How can a nanobody grip a surface where greasy side chains lie among charged ones? This site, on a bacterial 1,4-alpha-glucan branching enzyme, mixes isoleucines and phenylalanines with arginines, lysine and acids, and any charge a binder covers needs a partner to replace the water it loses. Every structure and outcome here comes from a prediction model, and no binding has been measured.

Target sequence, possibly one domain of the enzyme: MSETQSTRDHETIRAWAEERDGRPAKIETSGEGGILRIDFRDPDDRMTVIEWEEFFEIFDESDLDFLYQEKTEDGGTSRFNKFVSAS

Starting nanobody: EVQLQASGGGLVQAGGSLRLSCAASGSLSRNAVMAWYRQSPGKERELVAKSVRGVTSYADSVKGRFTISNDAAKNTVDLQMNSLKPEDTAVYYCNAFLDTDDPDGEGWEDVWGQGTQVTVSS

Numbering runs sequentially along each chain. Mutations are always in the binder, and each step is compared with the working design, the best so far.

What happens when V33F in CDR1 is combined with T100S, G105K and E106L in CDR3?

Prediction: Computed binding goes down sharply, and no reliable pose emerges. V33 had rested on the target's I27, and E106 had formed salt bridges with the target's R41 and R79, which leucine cannot make. T100 and G105 were marginal contacts. Lost charge pairing or added bulk could be responsible.

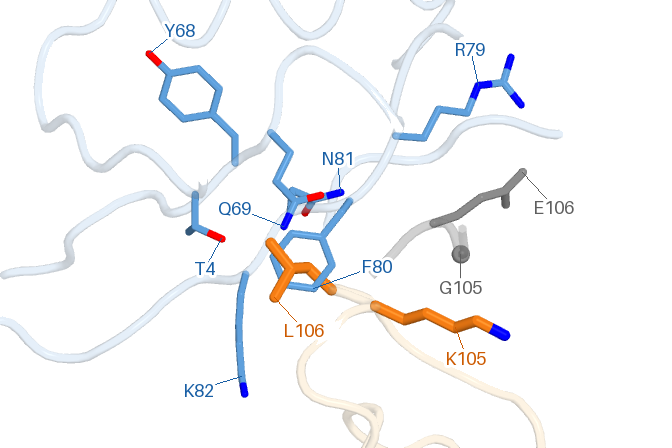
E106L and G105K, overlaid on the earlier pose near the target's R79, F80 and N81, with old side chains gray, new ones orange and target residues blue. Dashes in these pictures mark polar contacts in a single prediction; the text goes by what most predictions agree on, which may be fewer bonds.

What does E109A in CDR3 do by itself?

Prediction: The modelled interaction gets weaker. Neither residue steadily touches the target, yet neighboring W108 loses its hydrogen bond to the target's I38 backbone and its packing on R41 and M47. Despite small gains elsewhere, the loop may sit less well without E109.

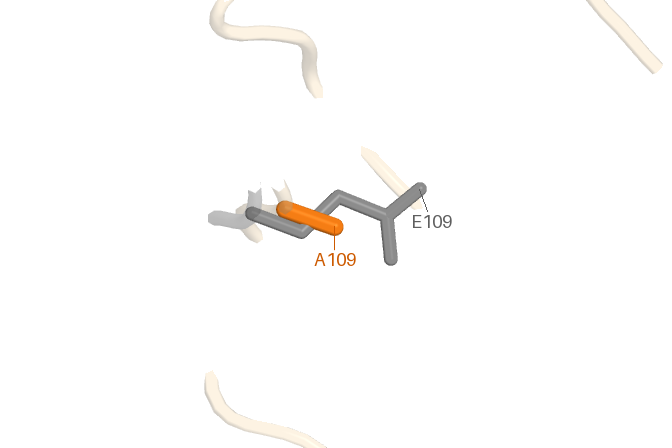
E109A, with no target residue close enough to draw.

How do F97W, D99Q, D101S and G105R fare together in CDR3?

Prediction: They are predicted to impair binding. W97 keeps the phenylalanine's contacts with the target's I27, R46 and M47 and adds R37 and D44, while position 105 stays peripheral. However, the salt bridges from D99 to the target's R37 and from D101 to its K82 disappear. Extra packing may be poor compensation for those charge pairs.

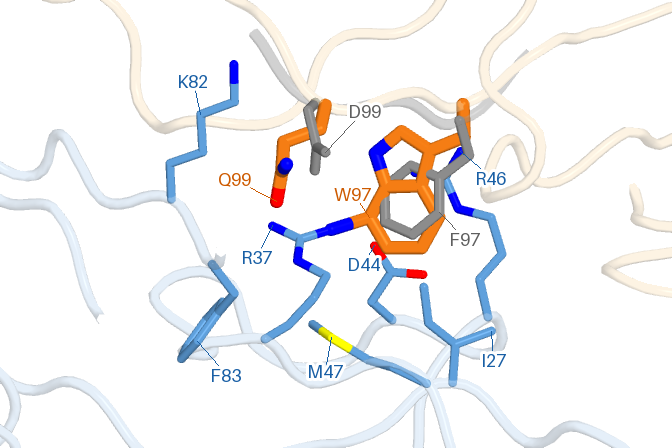
F97W and D99Q among the target's I27, R37, R46, M47 and K82.

What follows from pairing F97N with D110E, both in CDR3?

Prediction: The modelled interaction gets much weaker, with no trustworthy placement. Asparagine offers little to the greasy surface that F97 covered at the target's I27 and M47. Glutamate keeps the charge that paired D110 with the target's R46, but its extra length could disturb that bridge.

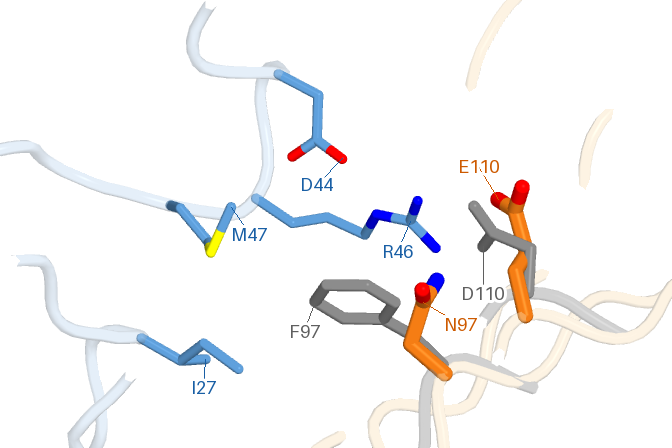
F97N and D110E, overlaid on the earlier pose by the target's I27, D44, R46 and M47.

What about K50Y in CDR2 with L98I in CDR3?

Prediction: Computed binding goes up, and both mutations enter the working design. K50 only grazed the target's D45 and R46, whereas Y50 packs on R46, as aromatic rings often do with arginine. The binder's framework Y37 gains a hydrogen bond to the same arginine. Position 98 makes no steady contact either way, but an indirect contribution remains possible.

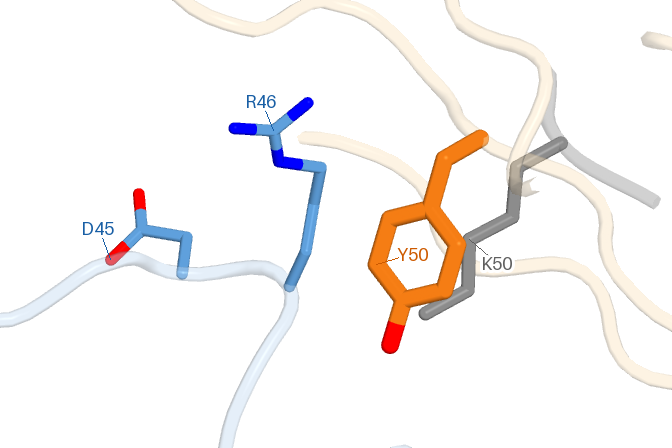
K50Y beside the target's D45 and R46.

How does the design respond to V55T in CDR2 and G107Q in CDR3?

Prediction: Computed binding falls steeply, leaving the pose uncertain. V55 lay against the target's T29 and S30, and threonine replaces one of its methyls with a hydroxyl. G107 skimmed the target's R79 through N81, where a glutamine might crowd the interface or restrict the loop.

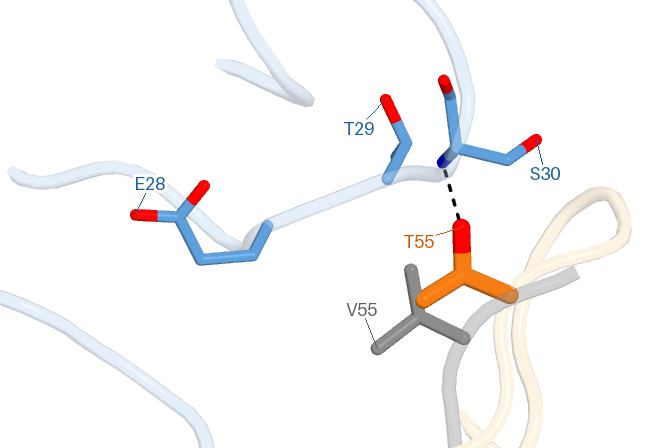
V55T near the target's E28, T29 and S30.

What is the effect of F97D plus E106Q in CDR3?

Prediction: The pair is predicted to impair binding severely, and no dependable pose is found. Aspartate puts a charge where F97 met the target's I27 and M47, while glutamine removes the charge that paired E106 with its R79. As in the F97N variant, losing hydrophobic cover is a plausible cost, though not an isolated one.

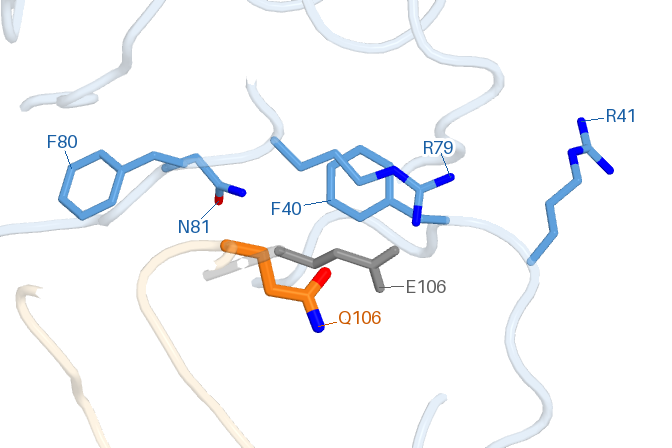
E106Q with the target's F40, R41, R79, F80 and N81.

Where do the CDR3 mutations P103I, D104E, G105N and D110L lead?

Prediction: The modelled interaction weakens greatly, and the binder has no settled position. P103, D104 and G105 made only glancing contacts, but replacing proline and glycine can reshape a loop. Leucine also cannot preserve the salt bridge from D110 to the target's R46.

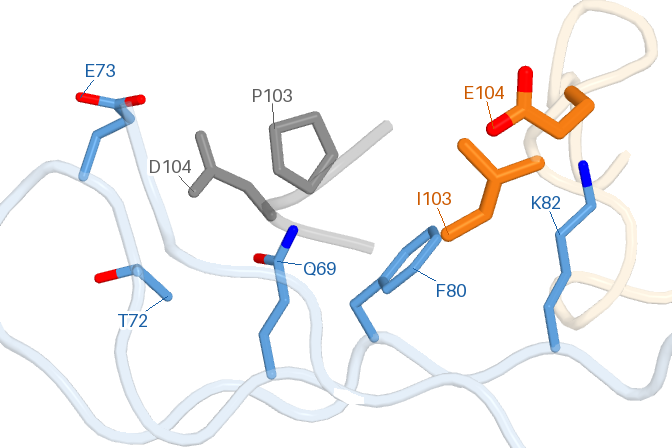
P103I and D104E, overlaid on the earlier pose near the target's Q69, T72, E73 and F80.

What do T100A and D101I do in CDR3?

Prediction: Computed binding goes down. Position 100 trades a faint contact with the target's F80 for one with K82. I101 loses the aspartate's salt bridge to that lysine and finds no replacement, and the binder's E106 loses its backbone hydrogen bond to the target's N81. The missing charge pair is a likely contributor.

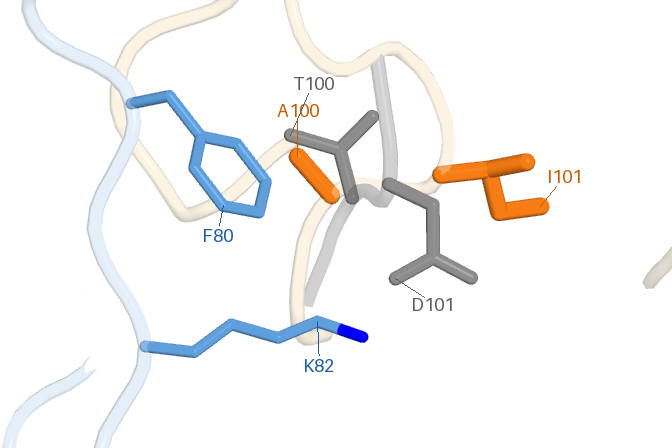
D101I and T100A beside the target's F80 and K82.

What if N31S and V33I in CDR1 accompany R53L and V55I in CDR2?

Prediction: Computed binding drops heavily, without a credible pose. The original residues together covered the target's I27, T29, S30 and I35. Three replacements are hydrophobic, which suggests that greasiness alone is not enough on this patch and that shape may matter.

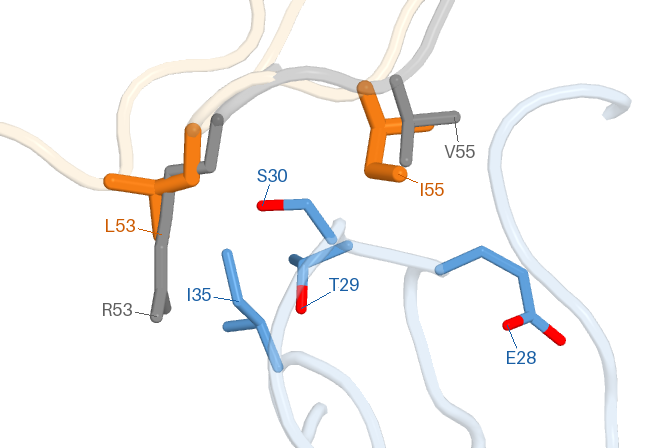
V55I and R53L near the target's T29, S30 and I35.

What comes of reversing position 50 with Y50K and adding F97L, D104R and G105S in CDR3?

Prediction: The set is predicted to improve binding, and all four mutations are carried forward. K50 now packs on the target's R46 and hydrogen-bonds to its backbone. L97 keeps the R46 contact but gives up I27 and M47, and R104 has no steady partner. S105 makes a backbone-to-backbone hydrogen bond with the target's F80, and T100 gains a backbone hydrogen bond to its K82, although E106 loses the bridge to R79. A better-seated loop could explain the gain, but no single mutation can claim it.

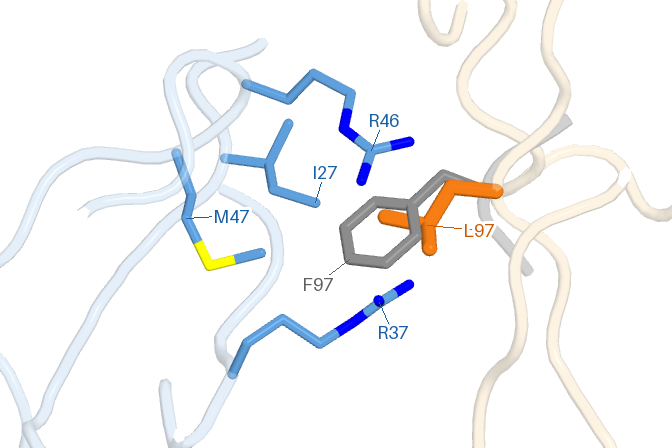
F97L among the target's I27, R37, R46 and M47.

What does the charge reversal E106K do in CDR3?

Prediction: Computed binding stays about level, so the working design keeps E106. Glutamate bridged to the target's R41, and lysine bridges to its D42 instead. Both pack on the target's F40 and keep the backbone hydrogen bond to N81. With opposite charges side by side on the target, a long side chain can apparently find a partner either way.

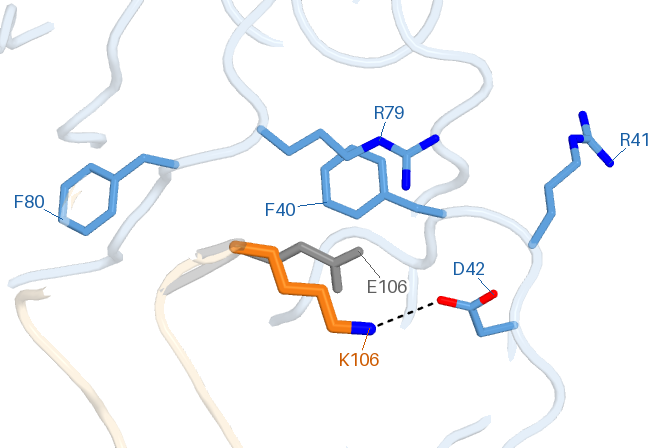
E106K with the target's F40, R41, D42 and R79.

How does K50V in CDR2 fare alongside D99S, E106D and D110Y in CDR3?

Prediction: The modelled interaction becomes far weaker. V50 still packs on the target's R46 but loses the hydrogen bond to its backbone. S99 gives up the bridge to the target's R37, which the shorter D106 takes over while leaving R41. Y110 hydrogen-bonds to the target's R37 and D44 but loses the aspartate's bridges to R41 and R46. The new contacts seem not to make up for the dismantled charge network.

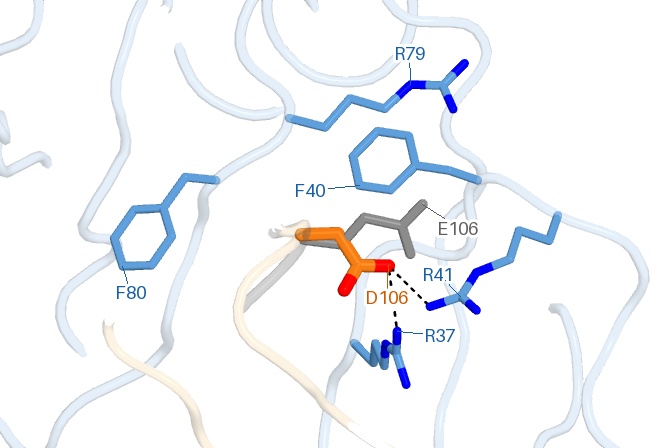
E106D near the target's R37, F40, R41 and R79.

What happens with D102W alone in CDR3?

Prediction: It is predicted to impair binding greatly, and no convincing pose remains. D102 only brushed the target's F80, so its contacts do not explain the loss. The aspartate may support the loop's shape, or tryptophan may not fit.

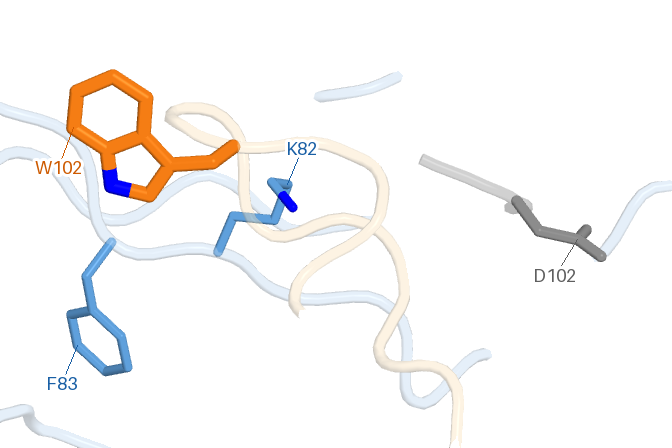
D102W, overlaid on the earlier pose near the target's K82 and F83.

What is the result of N31V in CDR1 with R53Y in CDR2?

Prediction: Computed binding goes far down. Y53 keeps the arginine's packing on the target's I35, but V31 loses the asparagine's contact there. The binder's K50 lets go of the target's R46, and the binder's R30 comes close to the like-charged target residue K82. These distant changes suggest that the whole binder shifts.

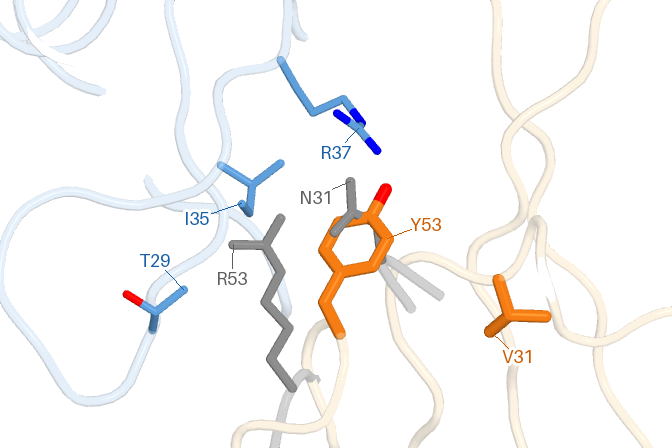
R53Y and N31V around the target's T29, I35 and R37.

How does W108F in CDR3 affect the design?

Prediction: The modelled interaction gets stronger, and F108 joins the working design. Tryptophan packed on the target's R37 and R41; phenylalanine keeps both and also reaches M47. The binder's Y37 gains packing on the target's D45. The smaller ring probably fits better between the arginines and the methionine.

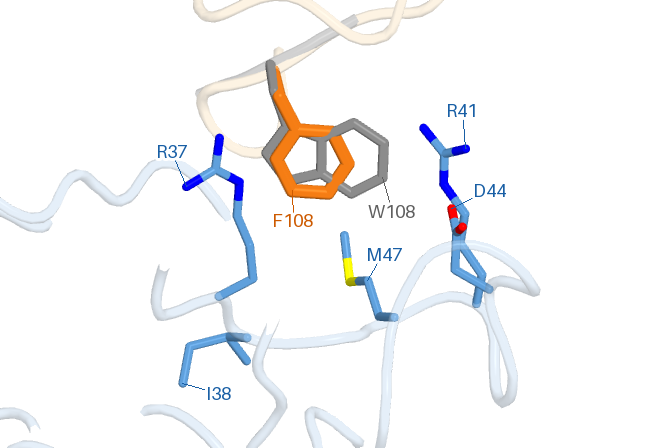
W108F among the target's R37, I38, R41 and M47.

What do D102I and F108P do together in CDR3?

Prediction: Computed binding goes down markedly, with no reliable pose. Proline removes the aromatic ring that lay on the target's R37, R41 and M47, and it constrains the backbone. Isoleucine replaces the lightly contacting D102, a position already sensitive to tryptophan, so either mutation could be costly.

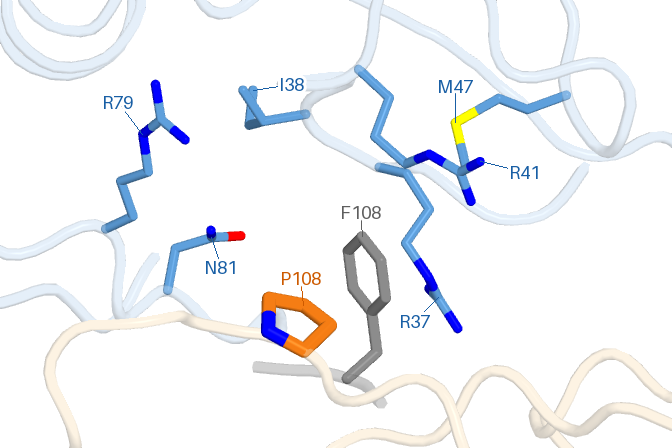
F108P near the target's R37, R41 and M47.

What about D102Y with E106M, also in CDR3?

Prediction: These mutations are predicted to impair binding substantially, and the placement is again uncertain. Methionine might still pack on the target's F40 but cannot form the glutamate's salt bridge to R41. Tyrosine puts another bulky residue in place of D102, which may be enough by itself.

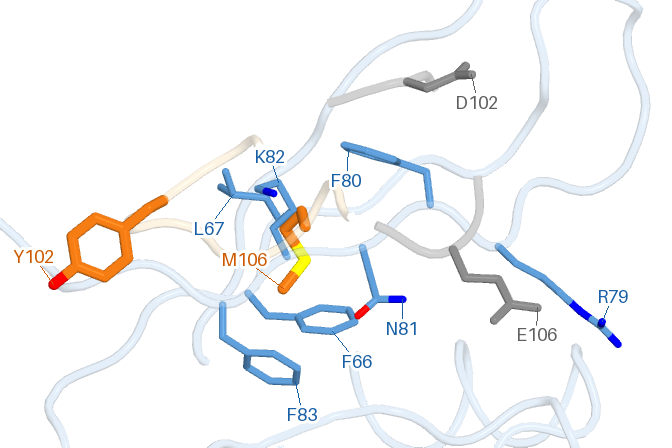
E106M and D102Y, overlaid on the earlier pose by the target's R79, F80, N81 and K82.

How do N31A in CDR1 and E106Q in CDR3 combine?

Prediction: The modelled interaction gets much weaker. A31 loses contact with the target's I35. Q106 still packs on the target's F40 but loses the R41 bridge and the backbone hydrogen bond to N81. As in the N31V variant, the binder's K50 stops packing on the target's R46 and the binder's R30 approaches its K82. The repeated pattern suggests that N31 helps orient the binder, though it is never changed alone.

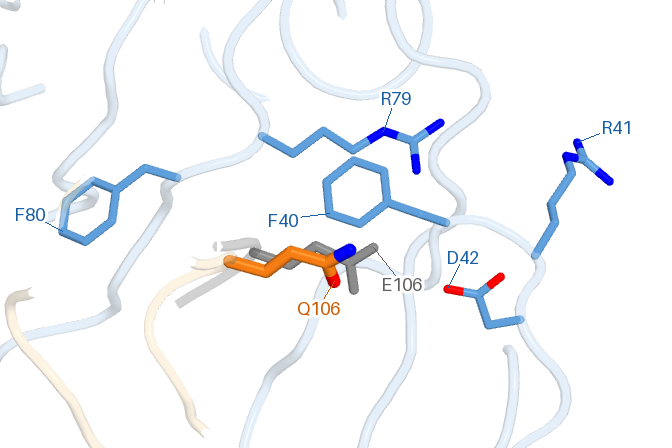
E106Q beside the target's F40, R41, D42 and R79.

The best design overall differs from the start by F97L, L98I, D104R, G105S and W108F. Its predicted binding is far better than the starting nanobody's, and its modelled interface is moderately confident.

Final sequence: EVQLQASGGGLVQAGGSLRLSCAASGSLSRNAVMAWYRQSPGKERELVAKSVRGVTSYADSVKGRFTISNDAAKNTVDLQMNSLKPEDTAVYYCNALIDTDDPRSEGFEDVWGQGTQVTVSS

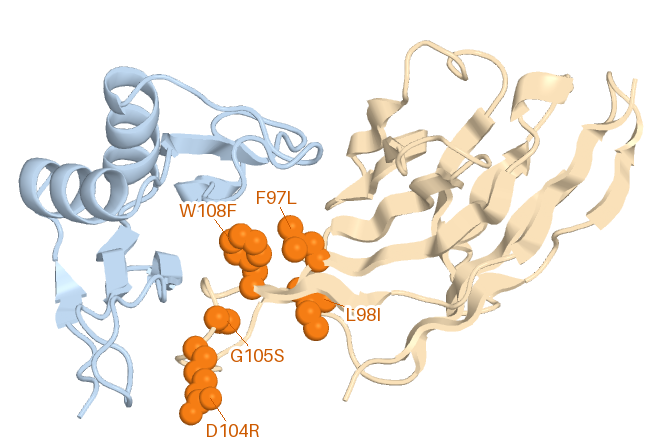
The whole final complex, with the target pale blue, the binder pale orange and side chains that differ from the start shown as orange spheres.

The predictions favor a binder that answers this target's positive charges with acids: D99 for R37, D101 for K82, and D110 for R41 and R46. Binder position 106 appears to suit a long, charged side chain, either glutamate or lysine. They also favor surrounding the target's R46 with the binder's Y37, L47, K50, N95 and L97, and laying phenylalanine at binder position 108 against the target's R37, R41 and M47. Backbone hydrogen bonds from binder positions 100, 105 and 106 hold the target's F80 through K82, while the binder's N31, V33, V52, R53 and V55 cover the patch around the target's I27, T29 and I35.

The predictions argue against neutralizing the paired acids, putting small polar residues at binder position 97, replacing N31, or giving position 102 a bulky hydrophobic side chain, although most of that evidence comes from combined mutations. They also favor keeping the binder's D102 and E109, which make little or no contact but may hold CDR3 in shape.